# Minibinder substitutions against a YhcG N-terminal domain

The target is a bacterial YhcG N-terminal domain-containing protein.

Target sequence: MSTLTPNFDYEEMLLQAINHIRDGRNYLAKQISSTISSVYWNIGKLLFDRHLEEGYGSGVVKQLSVDLKREFPDMGLSPRNLWYMKRFYERYYQADTKLQRCVAVLPWRHNILPL

Starting binder: MSMFEEFERLFLERLRDNPDESPREAFYETMAYIGKEYGDDDDGPSPEENREFDEMVDQAIELLERVLAQ

Co-folded model of the target and the binder:
């Protein structure tokens, strides 16, 4: 309280209300960004978890591409990109874990979500 | 232009043009764009294409690390 009258408290109340609204907007934006998963990341993870290999797994990935293109024809779901999604997930997952350990600070720093 | 050179150009351009976007989000979006551009083929990648992609990913991760360290 920096003033002698109640009217000065109004300006501080207004500022606090504004800050609460800004904080709420920032939180919502972070949740949208943090909950939006890249299709590429999730498909790459799916292929990685299935242990698909380019030799014996190539027929499976080709069929998957055909089936996915029927549903989503313009999303870059050709077999080559499906293999790139797997390779990216595998390499980035290991590096992301390392990056999080190197830069993660709690509780007084903002965390960067893994995605 | 190499795959990494194109990634670097687009990633840095995206960071410059969108200062409120986090570097990690710019990285993911740029990677998806590059994968779509170079992966538009019904044949799977050759061993050489895999090496080029892996090298691009590794260099892109190093670039992200440098940006995050700033």
């Amino acid at each position: 309280m920096s003033t002698l009258t109640p009217n000065f408290d109004y300006e501080e109340m207004l500022l606090q209300a504004i800050n609460h609204i800004r904080d709420g907007r920032n939180y919502l934006a972070k949740q949208i960004s943090s909950t939006i998963s890249s299709v590429y990341w999730n498909i790459g993870k799916l292929l990685f978890d299935r242990h698909l290999e380019e030799g014996y797994g190539s027929g499976v990935v080709k069929q998957l591409s055909v089936d996915l293109k029927r549903e989503f024809p313009d999303m870059g779901l050709s077999p080559r990109n499906l293999w790139y999604m797997k390779r990216f997930y595998e390499r980035y997952y290991q590096a992301d874990t390392k990056l999080q350990r190197c830069v993660a600070v709690l509780p007084w720093r903002h965390n960067i979500l893994p995605l | 232009m190499s795959m990494f050179e194109e990634f670097e150009r687009l990633f840095l351009e995206r960071l410059r043009d969108n200062p409120d976007e986090s570097p990690r989000e710019a990285f993911y979006e740029t990677m998806a764009y590059i994968g779509k551009e170079y992966g538009d083929d019904d044949d799977g990648p050759s061993p050489e294409e895999n090496r080029e992609f892996d090298e691009m990913v590794d260099q892109a991760i190093e670039l992200l690390e440098r940006v995050l360290a700033q």

Every structure and outcome here is a computed prediction, untested by experiment.

## Step 1: N50D, F53E, V57I

In binder helix 3, Asn50 hydrogen-bonds to target Glu54 and Arg87, Phe53 lies against Tyr84, Arg87 and Phe88, and Val57 meets Phe88 and Arg91. On this prediction, the substitutions would make binding much weaker, so the starting design remains the parent.

Asp50 pairs with target Arg87, Glu53 with Arg80 and Arg87, and Ile57 widens its reach. The new salt bridges may not repay the loss of an aromatic ring beside target Phe88.

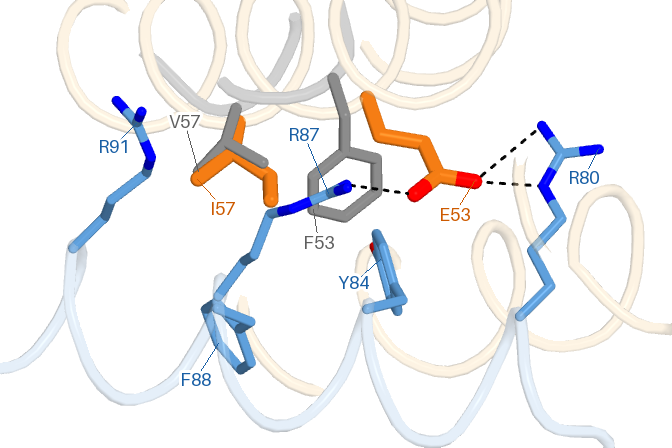
F53E and V57I near target Arg80, Tyr84, Arg87, Phe88 and Arg91, with old side chains gray, new ones orange and target residues blue. Here and below, any dashes link polar atoms that lie close in one sampled model; the text counts only contacts that most of the models share.

## Step 2: E49Y, D54I, L68F

In helix 3, Glu49 forms a salt bridge with target Arg80, and Asp54 with Arg87 and Arg91; Leu68 has no lasting contact. The model suggests that the changes leave affinity far lower than before.

The variant cannot be placed reliably. Removing acids that face arginines is a plausible cause, though no substitution is isolated.

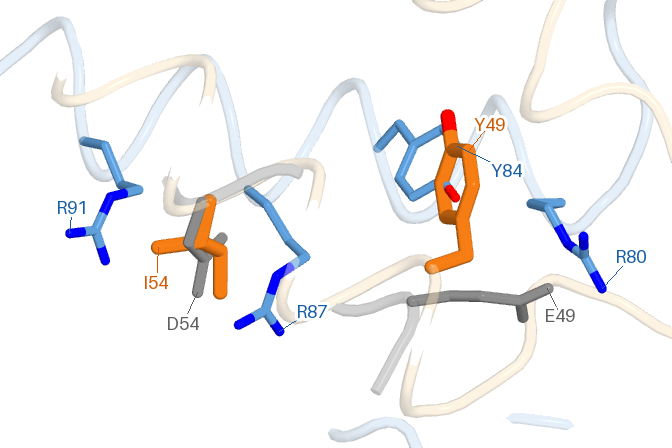
D54I and E49Y overlaid on the parent's pose, with target Arg80, Tyr84, Arg87 and Arg91.

## Step 3: L64I, E65Q

Late in helix 3, Leu64 grazes target Tyr92 and Glu65 rests against Leu99. Versus the parent, this variant is predicted to be a much weaker binder.

No dependable binding geometry emerges. These modest contacts do not explain so large an effect.

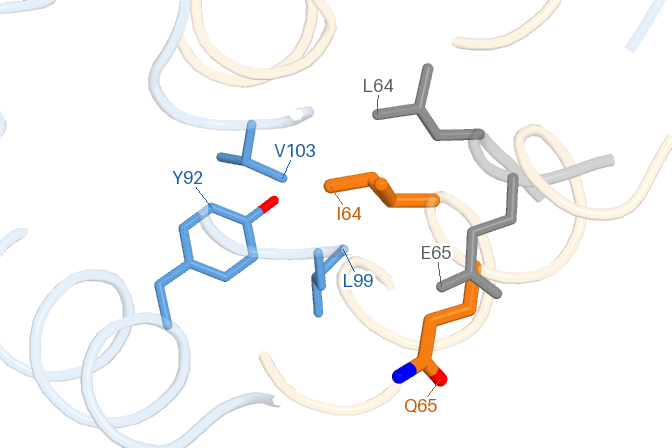
L64I and E65Q with target Tyr92, Leu99 and Val103.

## Step 4: G39A, P45E

In the loop between binder helices 2 and 3, Gly39 shares a backbone hydrogen bond with target Asn81, and Pro45 nestles against Arg80, Trp83 and Tyr84. As predicted here, the pair would weaken binding sharply.

The model is unsure where the variant sits. Glycine permits unusual backbone angles and proline restricts them, so either replacement could reshape the loop.

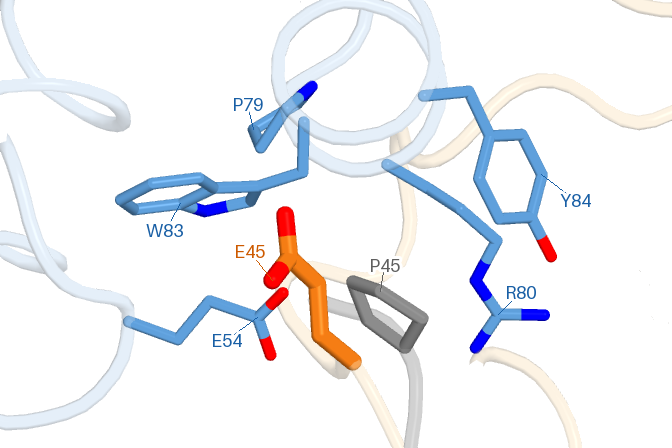
P45E overlaid on the parent's pose, with target Glu54, Pro79, Arg80, Trp83 and Tyr84.

## Step 5: Y38W

Tyr38, at the end of helix 2, only brushes target Arg80 and Tyr84. The model suggests that Y38W leaves affinity well below the parent's.

Trp38 settles against target Tyr84 and binder Gly35 gains a hydrogen bond to Asn81, but Gly39 and Asp41 lose their backbone bonds to target Asn81 and Arg80. The larger ring probably displaces the loop, costing more than it adds.

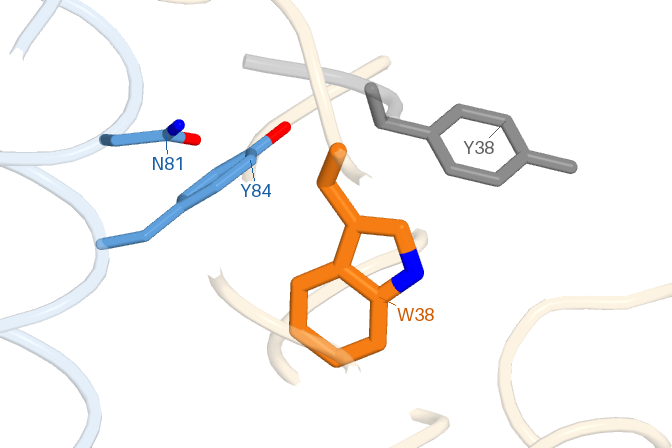
Y38W with target Asn81 and Tyr84.

## Step 6: D58N

Asp58 in helix 3 forms a salt bridge with target Arg91. Against the parent, D58N is expected to be a far weaker binder.

The modelled complex becomes uncertain. Asparagine keeps roughly the same shape without the charge, which suggests that the charge matters here.

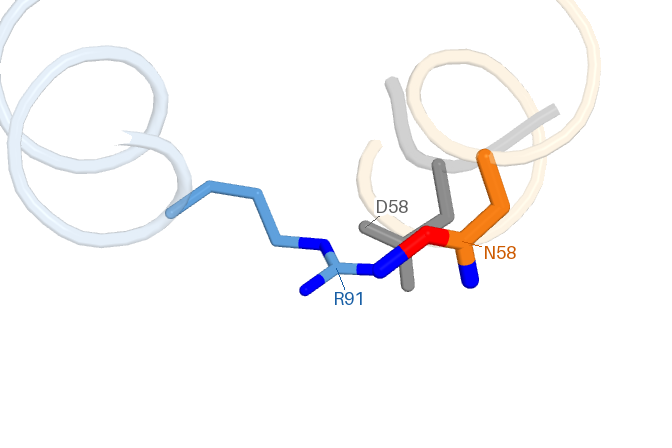
D58N with target Arg91.

## Step 7: F27R

Phe27 in helix 2 sits against target Phe88 and Tyr92. On this prediction, F27R would greatly weaken binding.

No trustworthy arrangement is found. A flexible, charged side chain probably suits this aromatic patch poorly.

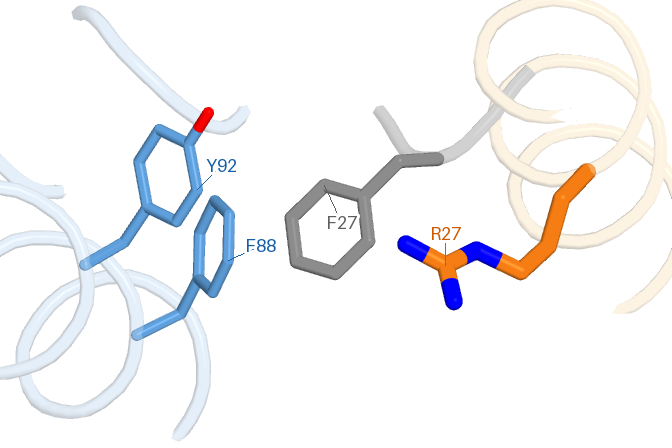
F27R overlaid on the parent's pose, with target Phe88 and Tyr92.

## Step 8: F27W

The same Phe27, beside target Phe88 and Tyr92, now becomes tryptophan. The model puts affinity far lower than before.

Trp27 holds no consistent target contact, and binder Asn50 loses its hydrogen bond to target Arg87. Taken with F27R, this implies that the site needs phenylalanine's size and shape as well as its nonpolar character.

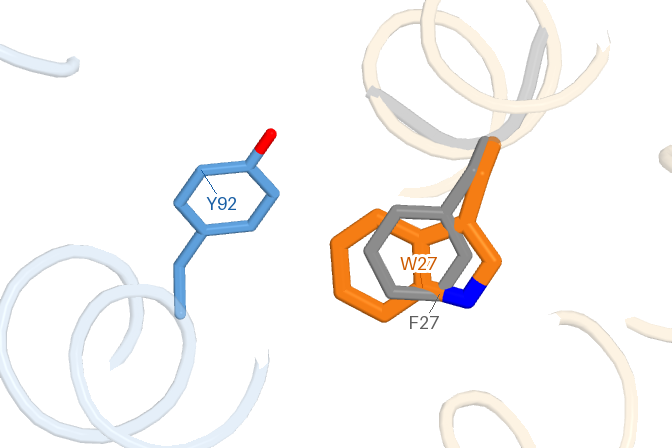
F27W with target Tyr92, the old binder overlaid on the new pose.

## Step 9: M31F, N50R, D54E

Met31 in helix 2 touches target Phe88. In helix 3, Asn50 bonds to target Glu54 and Arg87, and Asp54 pairs with Arg87 and Arg91. Versus the parent, the variant is predicted to bind much more weakly.

Its placement is unresolved. Binder Arg50 could repel target Arg87, Phe31 could crowd the interface, or the longer acid could misalign; these possibilities cannot be separated.

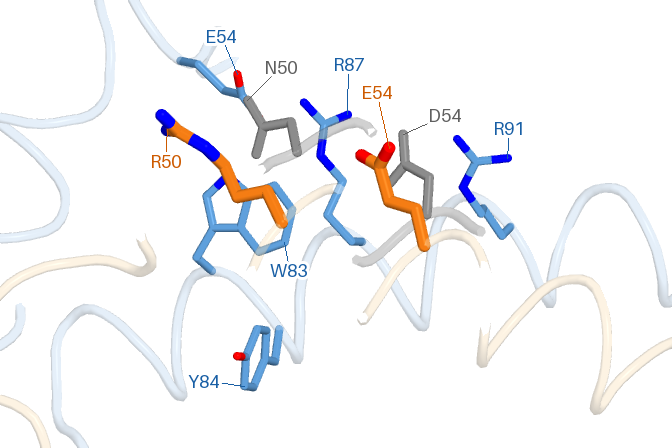
D54E and N50R with target Glu54, Trp83, Tyr84, Arg87 and Arg91.

## Step 10: F53K

Phe53 in helix 3 covers target Tyr84, Arg87 and Phe88. On this prediction, F53K would make binding far weaker.

The model settles on no reliable complex. Lysine removes the ring and brings positive charge toward target Arg87. Since the variant carrying Glu53 also fared badly, the likelier common problem is lost nonpolar packing.

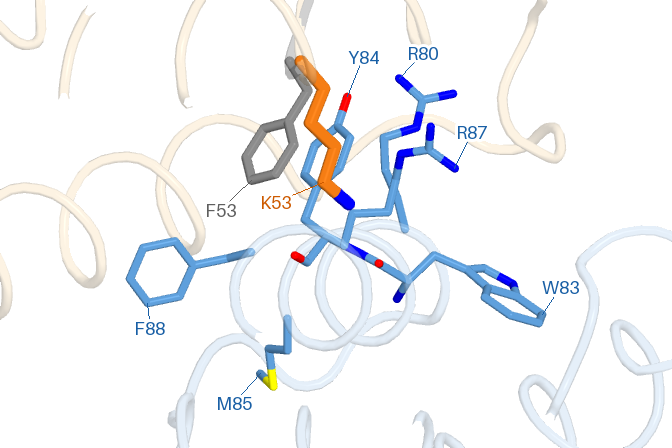
F53K overlaid on the parent's pose, with target Arg80, Trp83, Tyr84, Met85, Arg87 and Phe88.

## Step 11: A32V, K36E, D41H

In helix 2, Ala32 touches target Tyr40, while Lys36 meets Gly76 and bonds to the Asp74 backbone. Loop residue Asp41 holds target Arg80 by a salt bridge and a backbone hydrogen bond. The model suggests that these changes leave affinity lower than before.

The binder shifts. Val32 and Glu36 both bond to target Asn81, and Glu36 also to Ser78, but His41 only skims Pro79 and Arg80. Binder Gly39 loses target Asn81, Asp42 loses Lys69, and Phe27 loses Tyr92. The loosened loop may outweigh the new bonds.

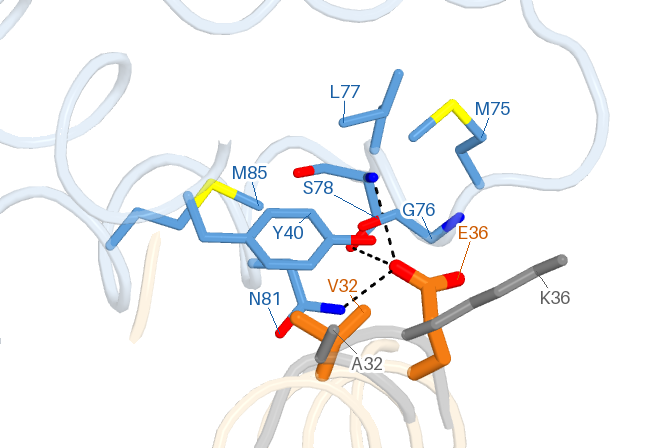
K36E and A32V with target Tyr40, Met75, Gly76, Leu77, Ser78, Asn81 and Met85.

## Step 12: Y28V, K36W, L64M

Tyr28 in helix 2 contacts target Phe88, Tyr92 and Pro114, hydrogen-bonding to Tyr92 and the Pro114 backbone. Lys36 reaches target Asp74 and Gly76, and Leu64 grazes Tyr92. Relative to the parent, this is predicted to be a much weaker binder.

Val28 meets target Phe88, Tyr92 and Leu115, Trp36 spreads over Ile36, Tyr40, Met75 and Gly76, and Met64 brushes Leu99. Binder Asp41 loses its backbone bond to target Arg80, and Pro45 leaves Tyr84. Added bulk may again disturb the loop.

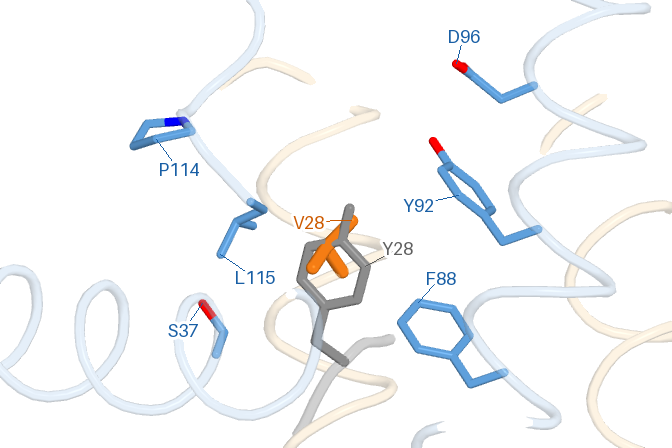
Y28V with target Ser37, Phe88, Tyr92, Asp96, Pro114 and Leu115.

## Step 13: Y28E

Tyr28, with its contacts to target Phe88, Tyr92 and Pro114, now changes alone. On this prediction, Y28E would make binding stronger, and the variant becomes the parent.

Glu28 keeps the contact and hydrogen bond with target Tyr92. Binder Glu21 picks up target Lys30, while Asn50 loses its bond to Arg87. The contacts do not readily explain the gain, but tyrosine's reach to Pro114 appears dispensable.

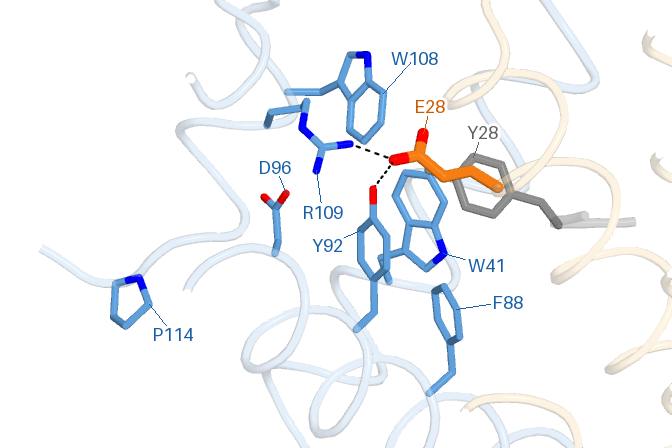
Y28E with target Trp41, Phe88, Tyr92, Asp96, Trp108, Arg109 and Pro114.

## Step 14: D41A, P45L, D54E

In the loop, Asp41 grips target Arg80, and Pro45 lies against Arg80, Trp83 and Tyr84. Asp54 in helix 3 pairs with target Arg87 and Arg91. The model suggests that the substitutions leave affinity much lower, so the Y28E design stays the parent.

The variant has no well-defined position. Losing proline's rigidity, losing a polar partner for Arg80, or lengthening the acid could each contribute.

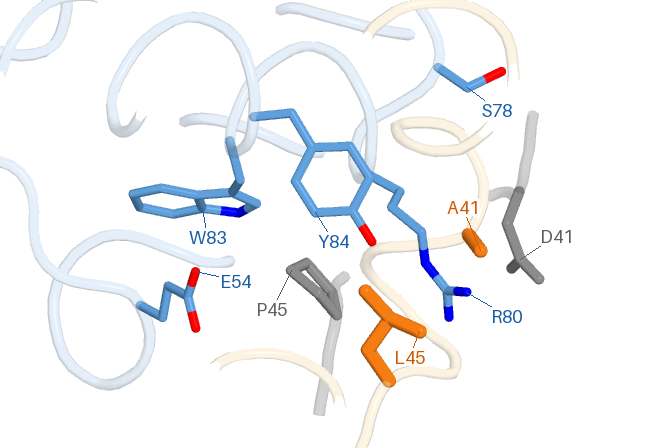
P45L and D41A overlaid on the parent's pose, with target Glu54, Ser78, Arg80, Trp83 and Tyr84.

## Step 15: A32Q, P45Y

Ala32 in helix 2 fits against target Ser37 and Tyr40, and loop Pro45 against Arg80, Trp83 and Tyr84. Versus the parent, the variant is expected to bind far more weakly.

Its docking is uncertain, as with every Pro45 replacement. That pattern suggests a need for proline's compact ring, although each replacement comes with other changes, and Gln32 may itself be too large.

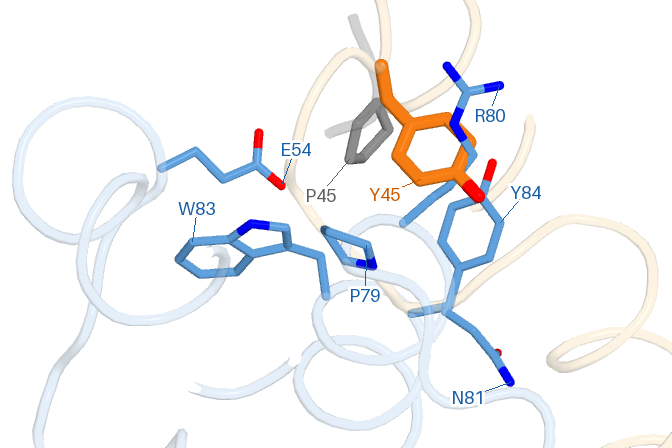
P45Y overlaid on the parent's pose, with target Glu54, Pro79, Arg80, Asn81, Trp83 and Tyr84.

## Step 16: K36R, D41S

Lys36 in helix 2 touches target Gly76, and loop Asp41 makes its salt bridge and backbone bond with Arg80. On this prediction, the pair would strengthen binding. Both are carried forward alongside Y28E.

Arg36 extends to target Tyr40. Ser41 keeps the backbone bond to Arg80 and trades the salt bridge for a hydrogen bond. Binder Gly44 also bonds to target Arg80, while Ile61 leaves Ala95. A small polar residue at 41 apparently suffices, though neither substitution can be credited alone.

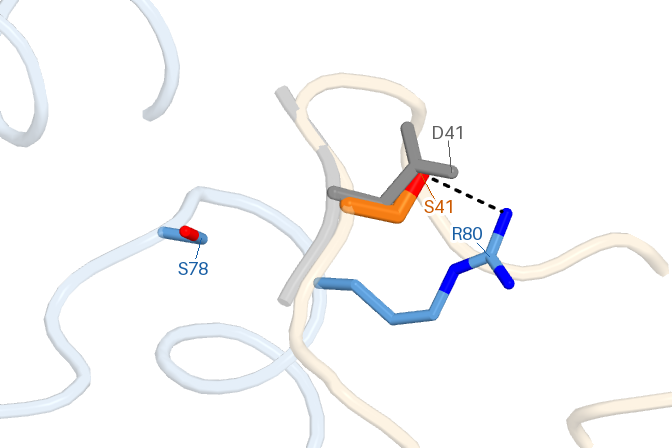
D41S with target Ser78 and Arg80.

## Step 17: N18Q, E65K, V67A

Loop residue Asn18 skims target Lys30. In helix 3, Glu65 lightly touches target Lys98 and Leu99, and Val67 has no stable contact. The model suggests that the changes leave affinity lower than before, and the parent is retained.

Gln18 and Ala67 add no new contact, and Lys65 rests on target Leu99. Binder Ile61 regains target Ala95, but Glu28 lifts away from Tyr92, and Met31 and Ala32 from Trp41. Looser seating of helix 2 may be responsible.

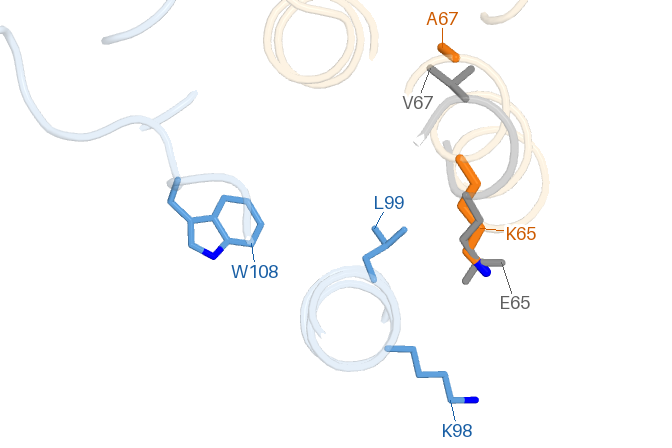
E65K and V67A with target Lys98, Leu99 and Trp108.

## Step 18: E28F, G35Q, D43E

In helix 2, Glu28 hydrogen-bonds to target Tyr92 and Tyr93, and Gly35 grazes Asn81 and Tyr84. The backbone of loop Asp43 bonds to target Arg80. Versus the parent, this variant is predicted to be the stronger binder, and all its substitutions are kept.

Phe28 lies against target Trp41, Phe88 and Tyr92, Gln35 reaches Tyr40, and Glu43 preserves the backbone bond. Binder Arg36 moves from target Tyr40 to Met75 and the Asp74 backbone, and Ile61 regains Ala95, while Met31 and Ala32 leave Trp41. Fuller aromatic packing may help, but Phe28 is not tested alone.

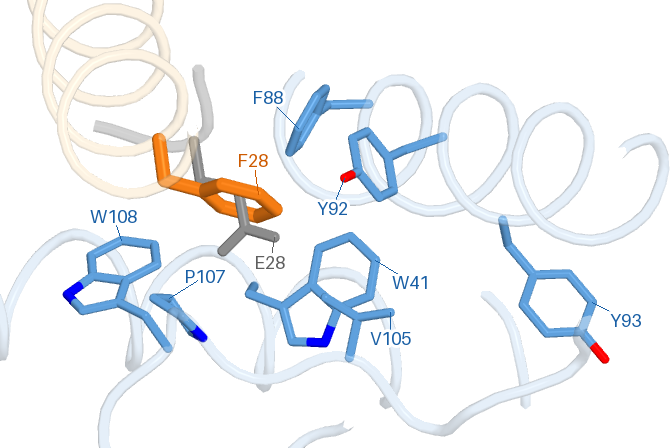
E28F with target Trp41, Phe88, Tyr92, Tyr93, Val105, Pro107 and Trp108.

## The resulting design

The step 18 variant is the best overall, with a confidently modelled interface and predicted binding far stronger than at the start. It carries Y28F, G35Q, K36R, D41S and D43E.

Final binder: MSMFEEFERLFLERLRDNPDESPREAFFETMAYIQREYGDSDEGPSPEENREFDEMVDQAIELLERVLAQ

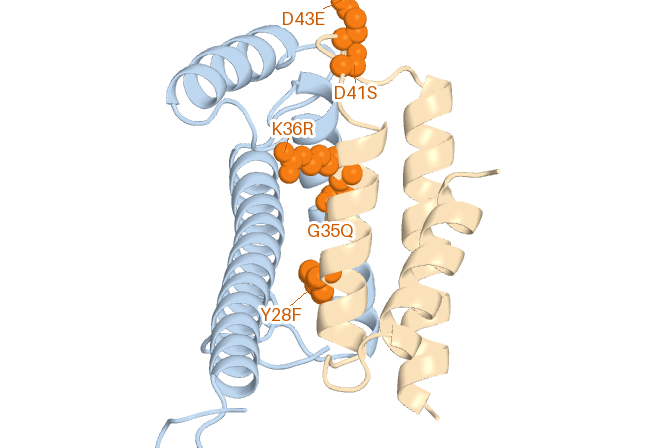
The whole final complex, with the target pale blue, the binder pale orange and side chains that differ from the start as orange spheres.

## What this target wants

The predictions favor nonpolar cover for target Phe88 and Tyr92, supplied by binder Phe27, Phe28, Met31, Phe53, Val57 and Ile61. Phenylalanine is preferred at 27 over arginine or tryptophan, and at 53 over a charged residue. Position 28 is more tolerant, with glutamate and phenylalanine both appearing in improved designs.

They also favor acids at binder positions 49, 54 and 58, facing target Arg80, Arg87 and Arg91, with the clearest evidence for Asp58. Near target Tyr40 and Met75, the best design uses a small Ala32 followed by the longer, polar Gln35 and Arg36.

In the binder loop, the predictions favor keeping Gly39, Pro45 and a small polar residue at 41, preserving backbone bonds to target Arg80 and Asn81. They argue against bulk that disturbs those bonds, as tryptophan at 38 appears to, even when it adds contacts of its own.